Scientist: The target is the (S)-ureidoglycine aminohydrolase cupin domain-containing protein from Rhodococcus: MTGPAAGVVAWESGPHIEARTADLDYHRLPDEQVIGDSVPMVGERVLGDFAGVTVGVWEIEPSVSSDVEIDEVFVVLSGDATVQFDDGTPDLELGPGSVVHVRSGQKTRWIVRDTLRKIFIAAPAT

The starting nanobody, numbered sequentially, is: QVQLQESGGGLVQAGGSLRLSCAKSGRTSRNYSMGWFRQAPGKEREFVAAIILKYGITNYADSVKGRFTILRDKGMNTAYLQMNSLEPEDTAVYYCAAWTGTSVTEESVDFWGQGTQVTVSS

In silico complex, binder last:
């Protein structure tokens, strides 16, 4: 089987993708991240690479979850959430227009009240 | 305790394909990446491919780009390495790895599988 060109998901349909309505691939959040008994669906789609980082869209249903972050910047498109940190960083209140830099290894708790959709810009594993 | 179980290795002719799988078991809140390294006879173990489970972000060694594809299942417990257009220099023991950081160095790996042999004959 011959594969596509080396690397990553390419920008297939030209320079513009509408992130607010882009179709995503959904899966259940892994059980070890779920706090409580309600398991949210998570949607995600890698759009492509740019300047050594990966750009994509991500969303999660209302839920409470834990995570250990990777190095990324994200921009919230819609939704409502609080992010709590275990390292003394003050709680973040997220809504449309929030721009956040989280660092690899930060432990977080995400309290999502309305489905949160964001653009993520993340470094690949190196 | 996280444990990694590999399967899918074997002997294949050059130009052929194999799919490796690695099943993760045991409880952990910390594994955010899975991937493969490989070690050919007389060589250092080298990075092959990784997937960051959170977003499905993939990374590949230059030597395998376009030929190998790393995939995850929706349950986030199993990673697969689809290896196409295999060449004799792909012959190696392939080790599944799991880790919580973003570095793909051997020293950053938290858990290793036992290794599975892939042999590509000419």

Colleague: Every structure and binding effect here is computed rather than measured.

Scientist: Is the variant with Lys54Tyr and Thr102Met a weaker or stronger partner for the target?

Colleague: Far weaker, the predictions say. The binder's Lys54, in CDR2, forms salt bridges with the target's Asp67, Glu69 and Glu72, while Thr102, in CDR3, rests against target Ile70. The variant has no reliable placement. Losing a positive charge beside that acidic patch is a plausible cause, but the changes aren't tested separately.

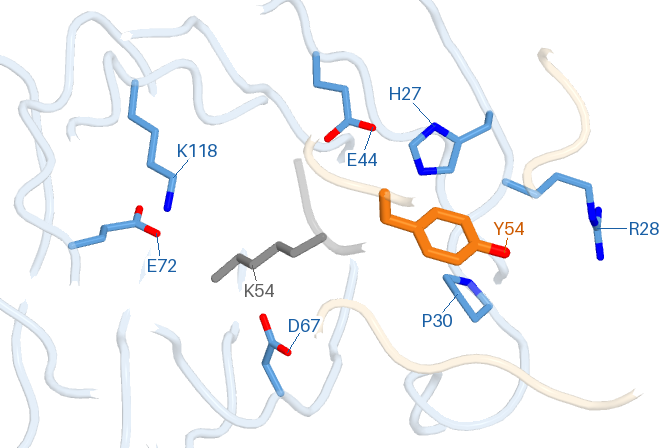
Lys54Tyr near target Asp67, Glu72 and Lys118, with the old side chain gray, the new one orange and target residues blue. In every panel, a dashed line is a polar contact in that particular model; the text goes by what most predictions agree on, which may be fewer bonds.

Scientist: Suppose someone swaps in Asn59Asp. Would that be an upgrade for binding?

Colleague: No, more of a wash in the predictions. This CDR2 residue trades a hydrogen bond to the backbone of target Ala125 for hydrogen bonding to Thr126. One polar contact seems about as good as the other, and the starting sequence remains the working design.

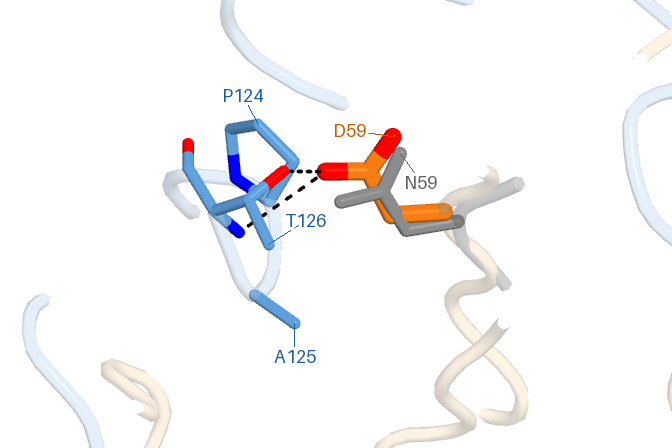
Asn59Asp beside target Pro124, Ala125 and Thr126.

Scientist: I'd welcome your opinion on whether Thr28Ser with Tyr55Phe pushes affinity up or down.

Colleague: Down, as modelled. The binder's Tyr55, in CDR2, lies against the target's Trp58, Ile70 and Phe120 and hydrogen-bonds to its Glu72 and Lys118. Phenylalanine keeps that hydrophobic packing but lacks the hydroxyl for those bonds, and the binder shifts. In CDR1, Thr28 only grazes target Glu32, so I suspect the hydroxyl matters more.

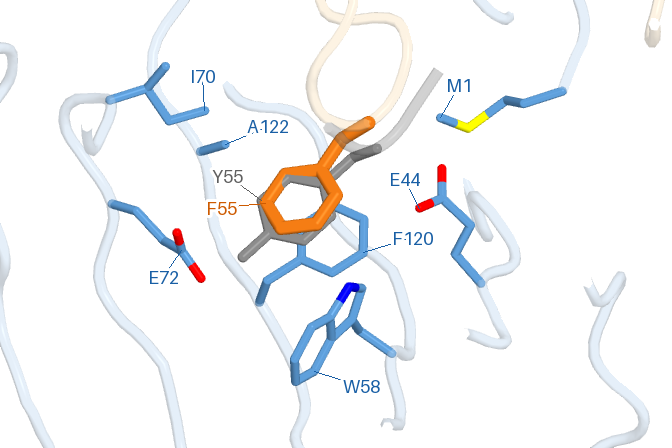
Tyr55Phe among target Trp58, Ile70, Glu72 and Phe120.

Scientist: What happens to binding if we go with Lys54Glu and Tyr55Ile?

Colleague: It is predicted to get much weaker. Glutamate puts a negative charge where the binder's lysine pairs with target carboxylates, and isoleucine has neither the tyrosine's ring nor its hydroxyl. Either could explain why no convincing complex emerges.

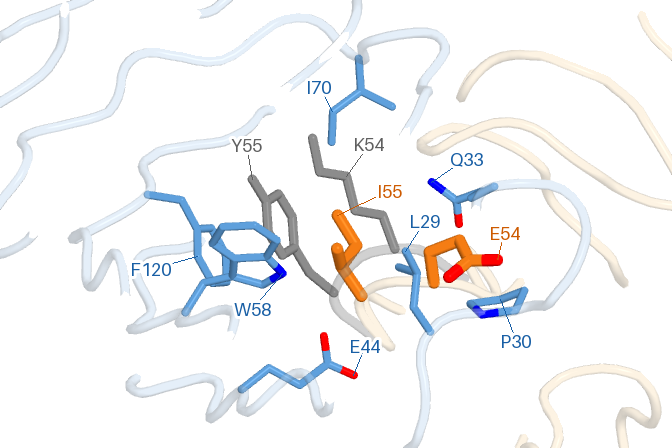
Lys54Glu and Tyr55Ile laid onto the earlier design's pose, with target Glu44, Trp58, Ile70 and Phe120.

Scientist: What does Tyr55Asn alone do to the strength of the complex?

Colleague: Weakens it greatly, by the calculations, leaving the binder's position uncertain. This isolates the binder's Tyr55. Asparagine can hydrogen-bond, but is probably too short and polar to fill the space by target Trp58 and Phe120 while reaching Glu72 and Lys118.

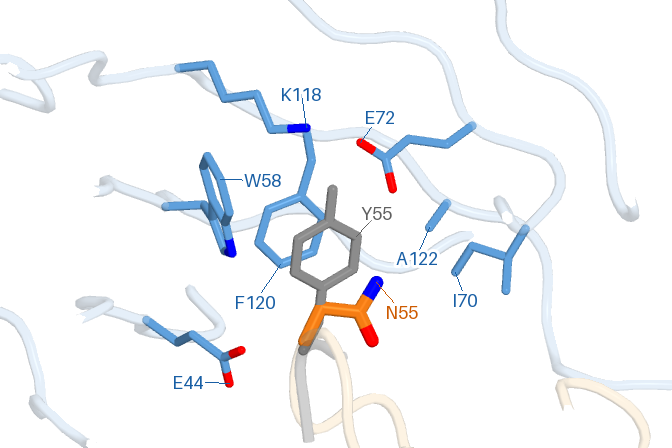
Tyr55Asn with target Trp58, Glu72, Lys118 and Phe120.

Scientist: Is the Ser103Gly variant expected to keep, gain or lose binding?

Colleague: Likely to gain, and it becomes the working design. Either residue at this CDR3 position merely brushes target Thr126, so the effect looks indirect. The binder's Arg30 gains a hydrogen bond to target Ser66. Binder Thr102 moves from target Ile70 to Ser104 and loses its backbone bond to Thr126. Glycine may let the loop settle more comfortably, though the contacts alone don't explain the gain.

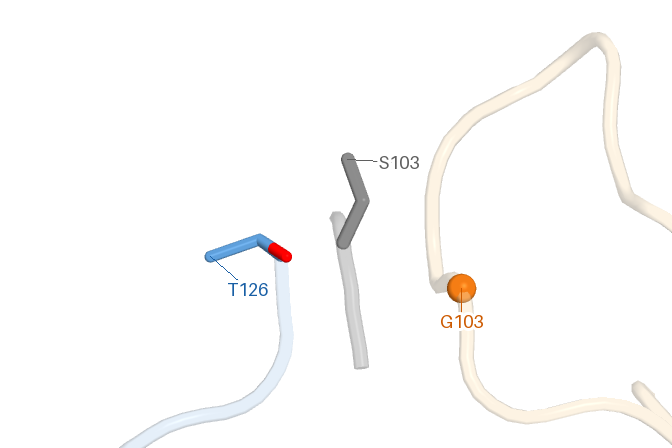
Ser103Gly next to target Thr126.

Scientist: Does combining Leu53Gly and Thr100Asp make a weaker or stronger partner?

Colleague: A much weaker one, it appears from the modelling, with no dependable docking position. Neither the binder's Leu53, in CDR2, nor its Thr100, in CDR3, has a steady target contact to lose. Perhaps they support the loops, which extra flexibility or a new charge could disturb.

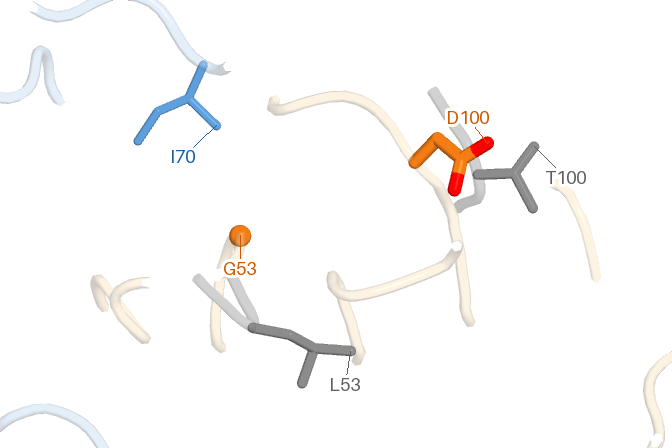
Leu53Gly and Thr100Asp, with target Ile70.

Scientist: Would Arg30Val together with Tyr55Phe be an upgrade?

Colleague: No, a predicted downgrade. The binder's Arg30, in CDR1, hydrogen-bonds to target Ser66 and the backbone of Glu32, whereas valine makes no lasting contact. Phe55 again keeps the packing and loses the bonds to target Glu72 and Lys118. Added packing by nearby binder residues apparently doesn't compensate, and both changes may contribute.

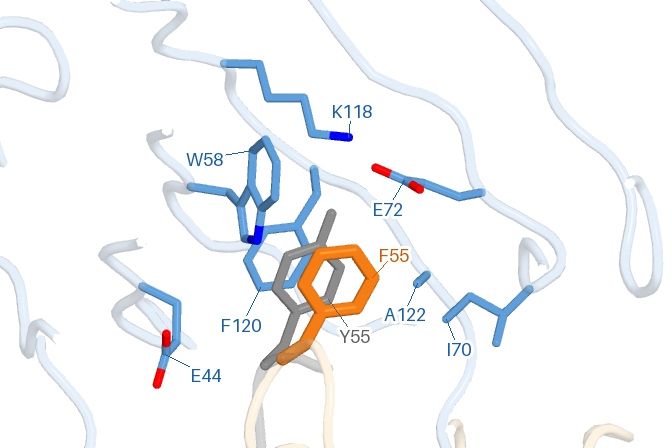
Tyr55Phe facing target Trp58, Glu72, Lys118 and Phe120.

Scientist: Do you think Thr58Ser with Val104Trp pushes affinity up or down?

Colleague: Down, according to the predictions. The binder's Val104, in CDR3, nestles against target Ala125 and Thr126. Tryptophan meets Pro124 instead, the binder shifts, and its Ile52 and Asn59 lose hold of target Ala125. The ring may be too bulky here. Binder position 58 has no steady contact either way, though its change can't be ruled out.

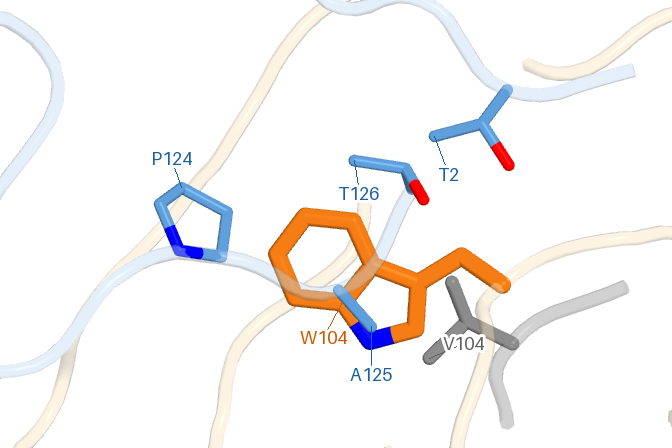
Val104Trp by target Pro124, Ala125 and Thr126.

Scientist: What happens to binding with Thr105Asp?

Colleague: Nothing really; computed binding is roughly unchanged. Both residues only skim target Thr126, so this CDR3 position seems peripheral enough to tolerate a charge. The binder's Arg30 swaps its bond to target Ser66 for a salt bridge with Asp67. The working design keeps Thr105.

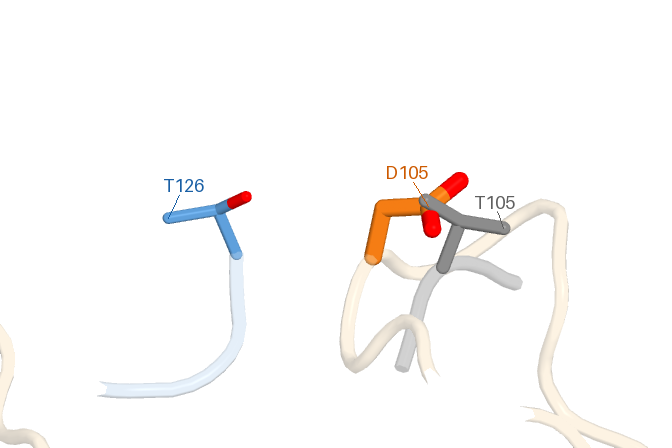
Thr105Asp near target Thr126.

Scientist: What do Ser29Asn and Tyr55Ile do to the strength of the complex?

Colleague: They are predicted to weaken it severely, and no credible binding arrangement remains. The binder's Ser29, in CDR1, hardly contacts target Glu32, while Tyr55 supplies both aromatic packing and hydrogen bonds. Given the Tyr55Asn result, losing the tyrosine is the likelier cause.

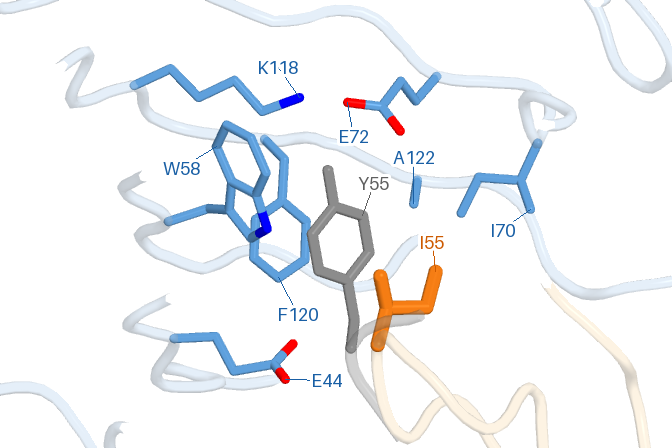
Tyr55Ile laid onto the earlier design's pose, with target Trp58, Glu72, Lys118 and Phe120.

Scientist: I would be grateful to learn whether Ala50Asn with Ile52Asn is expected to keep, gain or lose binding.

Colleague: Likely to gain, so both CDR2 changes enter the working design. Binder position 50 has no steady target contact before or after. Position 52 gives up packing against target Ala125 and just grazes Ile70. The binder shifts, bringing its Tyr32 against target Val68 and its Thr102 back to Ile70. That repositioning may be the benefit, but neither change can be credited alone.

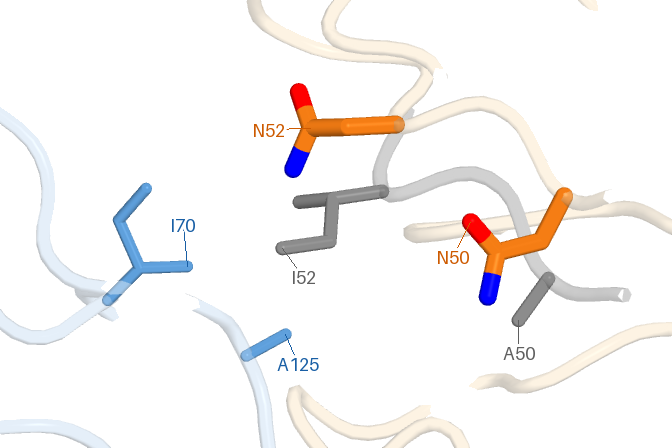
Ala50Asn and Ile52Asn, with target Ile70 and Ala125.

Scientist: Is the Thr102Arg variant a weaker or stronger partner?

Colleague: Weaker, the model suggests. The binder's Thr102 sits against target Ile70 and hydrogen-bonds to target Ser104. Arginine abandons both, reaching the target's Ala123 backbone and Ala125 instead. A compact polar side chain seems to suit this spot better than a long one.

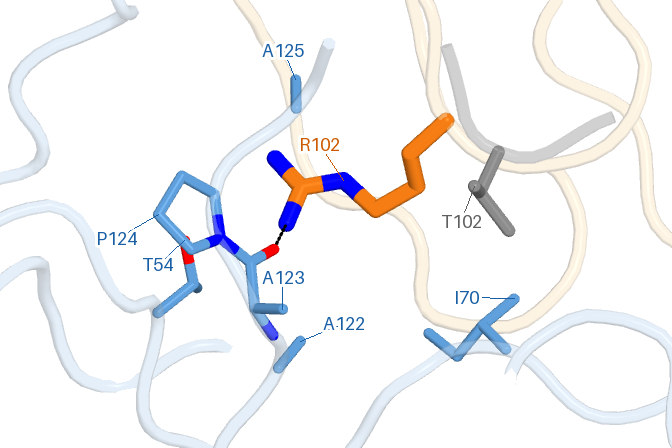
Thr102Arg, with the old binder laid onto the new pose, near target Ile70, Ala123 and Ala125.

Scientist: Suppose someone swaps in Tyr32Leu and Asn52Ile. Would that be an upgrade?

Colleague: Yes, a predicted upgrade, and this becomes the working design. In CDR1, Leu32 keeps the tyrosine's packing against target Val68 but drops its hydrogen bond to that residue's backbone. The restored Ile52 lightly touches target Ile70 and Ala125. Aliphatic side chains may suit these nonpolar neighbours, though the contacts show no clear gain. Evidently the design can do without Asn52, while Asn50 stays.

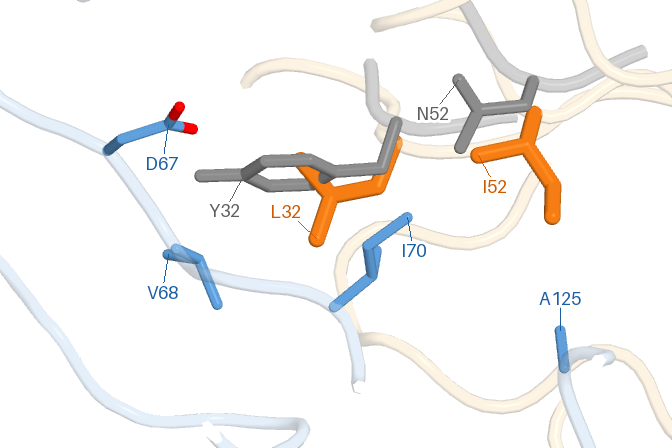
Tyr32Leu and Asn52Ile near target Val68, Ile70 and Ala125.

Scientist: In your opinion, does Arg30Gly with Ile57Phe push affinity up or down?

Colleague: Sharply down, as computed. Glycine forfeits the binder's Arg30 salt bridge with target Asp67 and its packing against Glu32 and Gln33. In CDR2, Phe57 extends isoleucine's contact with target Thr54 to Ile70 and Ala122 through Pro124. But the binder shifts, and its framework Arg72 loses a salt bridge with target Glu44. Broader packing apparently can't offset these losses, whichever change is mainly responsible.

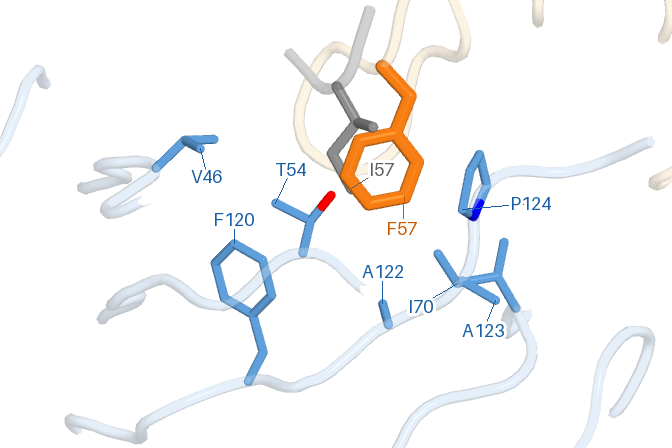
Ile57Phe among target Thr54, Ile70, Ala122, Ala123 and Pro124.

Scientist: What happens to binding if we go with Gly103Met?

Colleague: Predicted binding gets weaker. Methionine finds no steady partner, glycine's faint contact with target Thr126 disappears, and the binder shifts. Since glycine also outperforms serine here, the loop probably benefits from flexibility or minimal bulk.

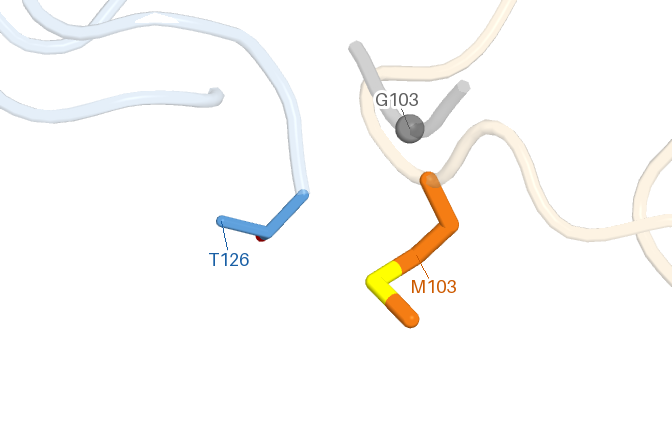
Gly103Met beside target Thr126.

Scientist: What do Ile52Leu and Lys54Arg do to the strength of the complex?

Colleague: Nothing notable in the predictions. The binder's Leu52 settles against target Ile70, and Arg54 preserves the salt bridges with target Asp67 and Glu69 without lysine's close approach to the like-charged Lys118. Positive charge seems to matter more than which residue supplies it. Neither change is carried forward.

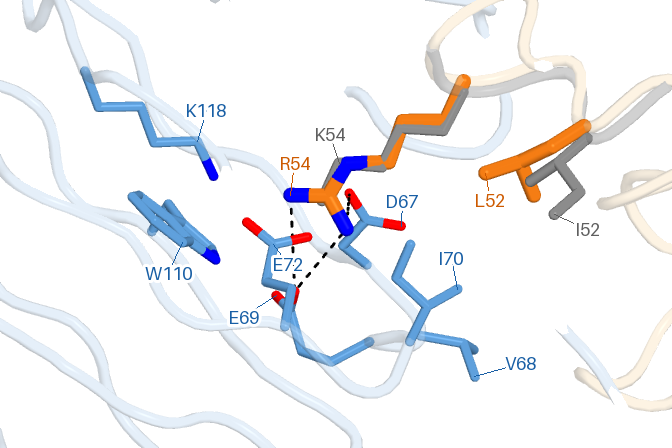
Ile52Leu and Lys54Arg near target Asp67, Glu69, Ile70 and Lys118.

Scientist: Which design comes out best overall?

Colleague: The one carrying Tyr32Leu, Ala50Asn and Ser103Gly. It is predicted to bind far better than the start, with a confidently modelled interface: QVQLQESGGGLVQAGGSLRLSCAKSGRTSRNLSMGWFRQAPGKEREFVANIILKYGITNYADSVKGRFTILRDKGMNTAYLQMNSLEPEDTAVYYCAAWTGTGVTEESVDFWGQGTQVTVSS

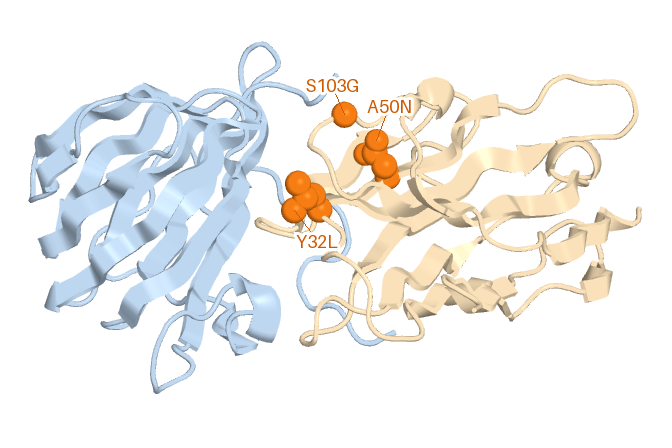
The whole final complex, with the target pale blue, the binder pale orange and side chains that differ from the start as orange spheres.

Scientist: So what does this target want from a binder?

Colleague: The predictions favor tyrosine at binder position 55, its ring against target Trp58, Ile70 and Phe120 and its hydroxyl bonding to Glu72 and Lys118. They favor lysine or arginine at 54 and arginine at 30, facing the acidic patch around target Asp67. The binder's framework contributes too: Lys24 and Arg72 pair with target Glu32 and Glu44, and Met76 lies against target His27 and Pro30.

Around these, the favored binder residues are modest in size: aliphatic at 32, 52, 57 and 104, threonine at 102 and glycine at 103. Asn50 belongs to the best design, though its role is unexplained, while 59 and 105 tolerate aspartate. The predictions argue against replacing Tyr55 or adding bulk at 102 and 103. On the evidence of paired changes, they also discourage removing the positive charge at 30 or 54, placing large rings at 57 or 104, and assuming that residues without target contacts, such as Leu53 and Thr100, are free to change.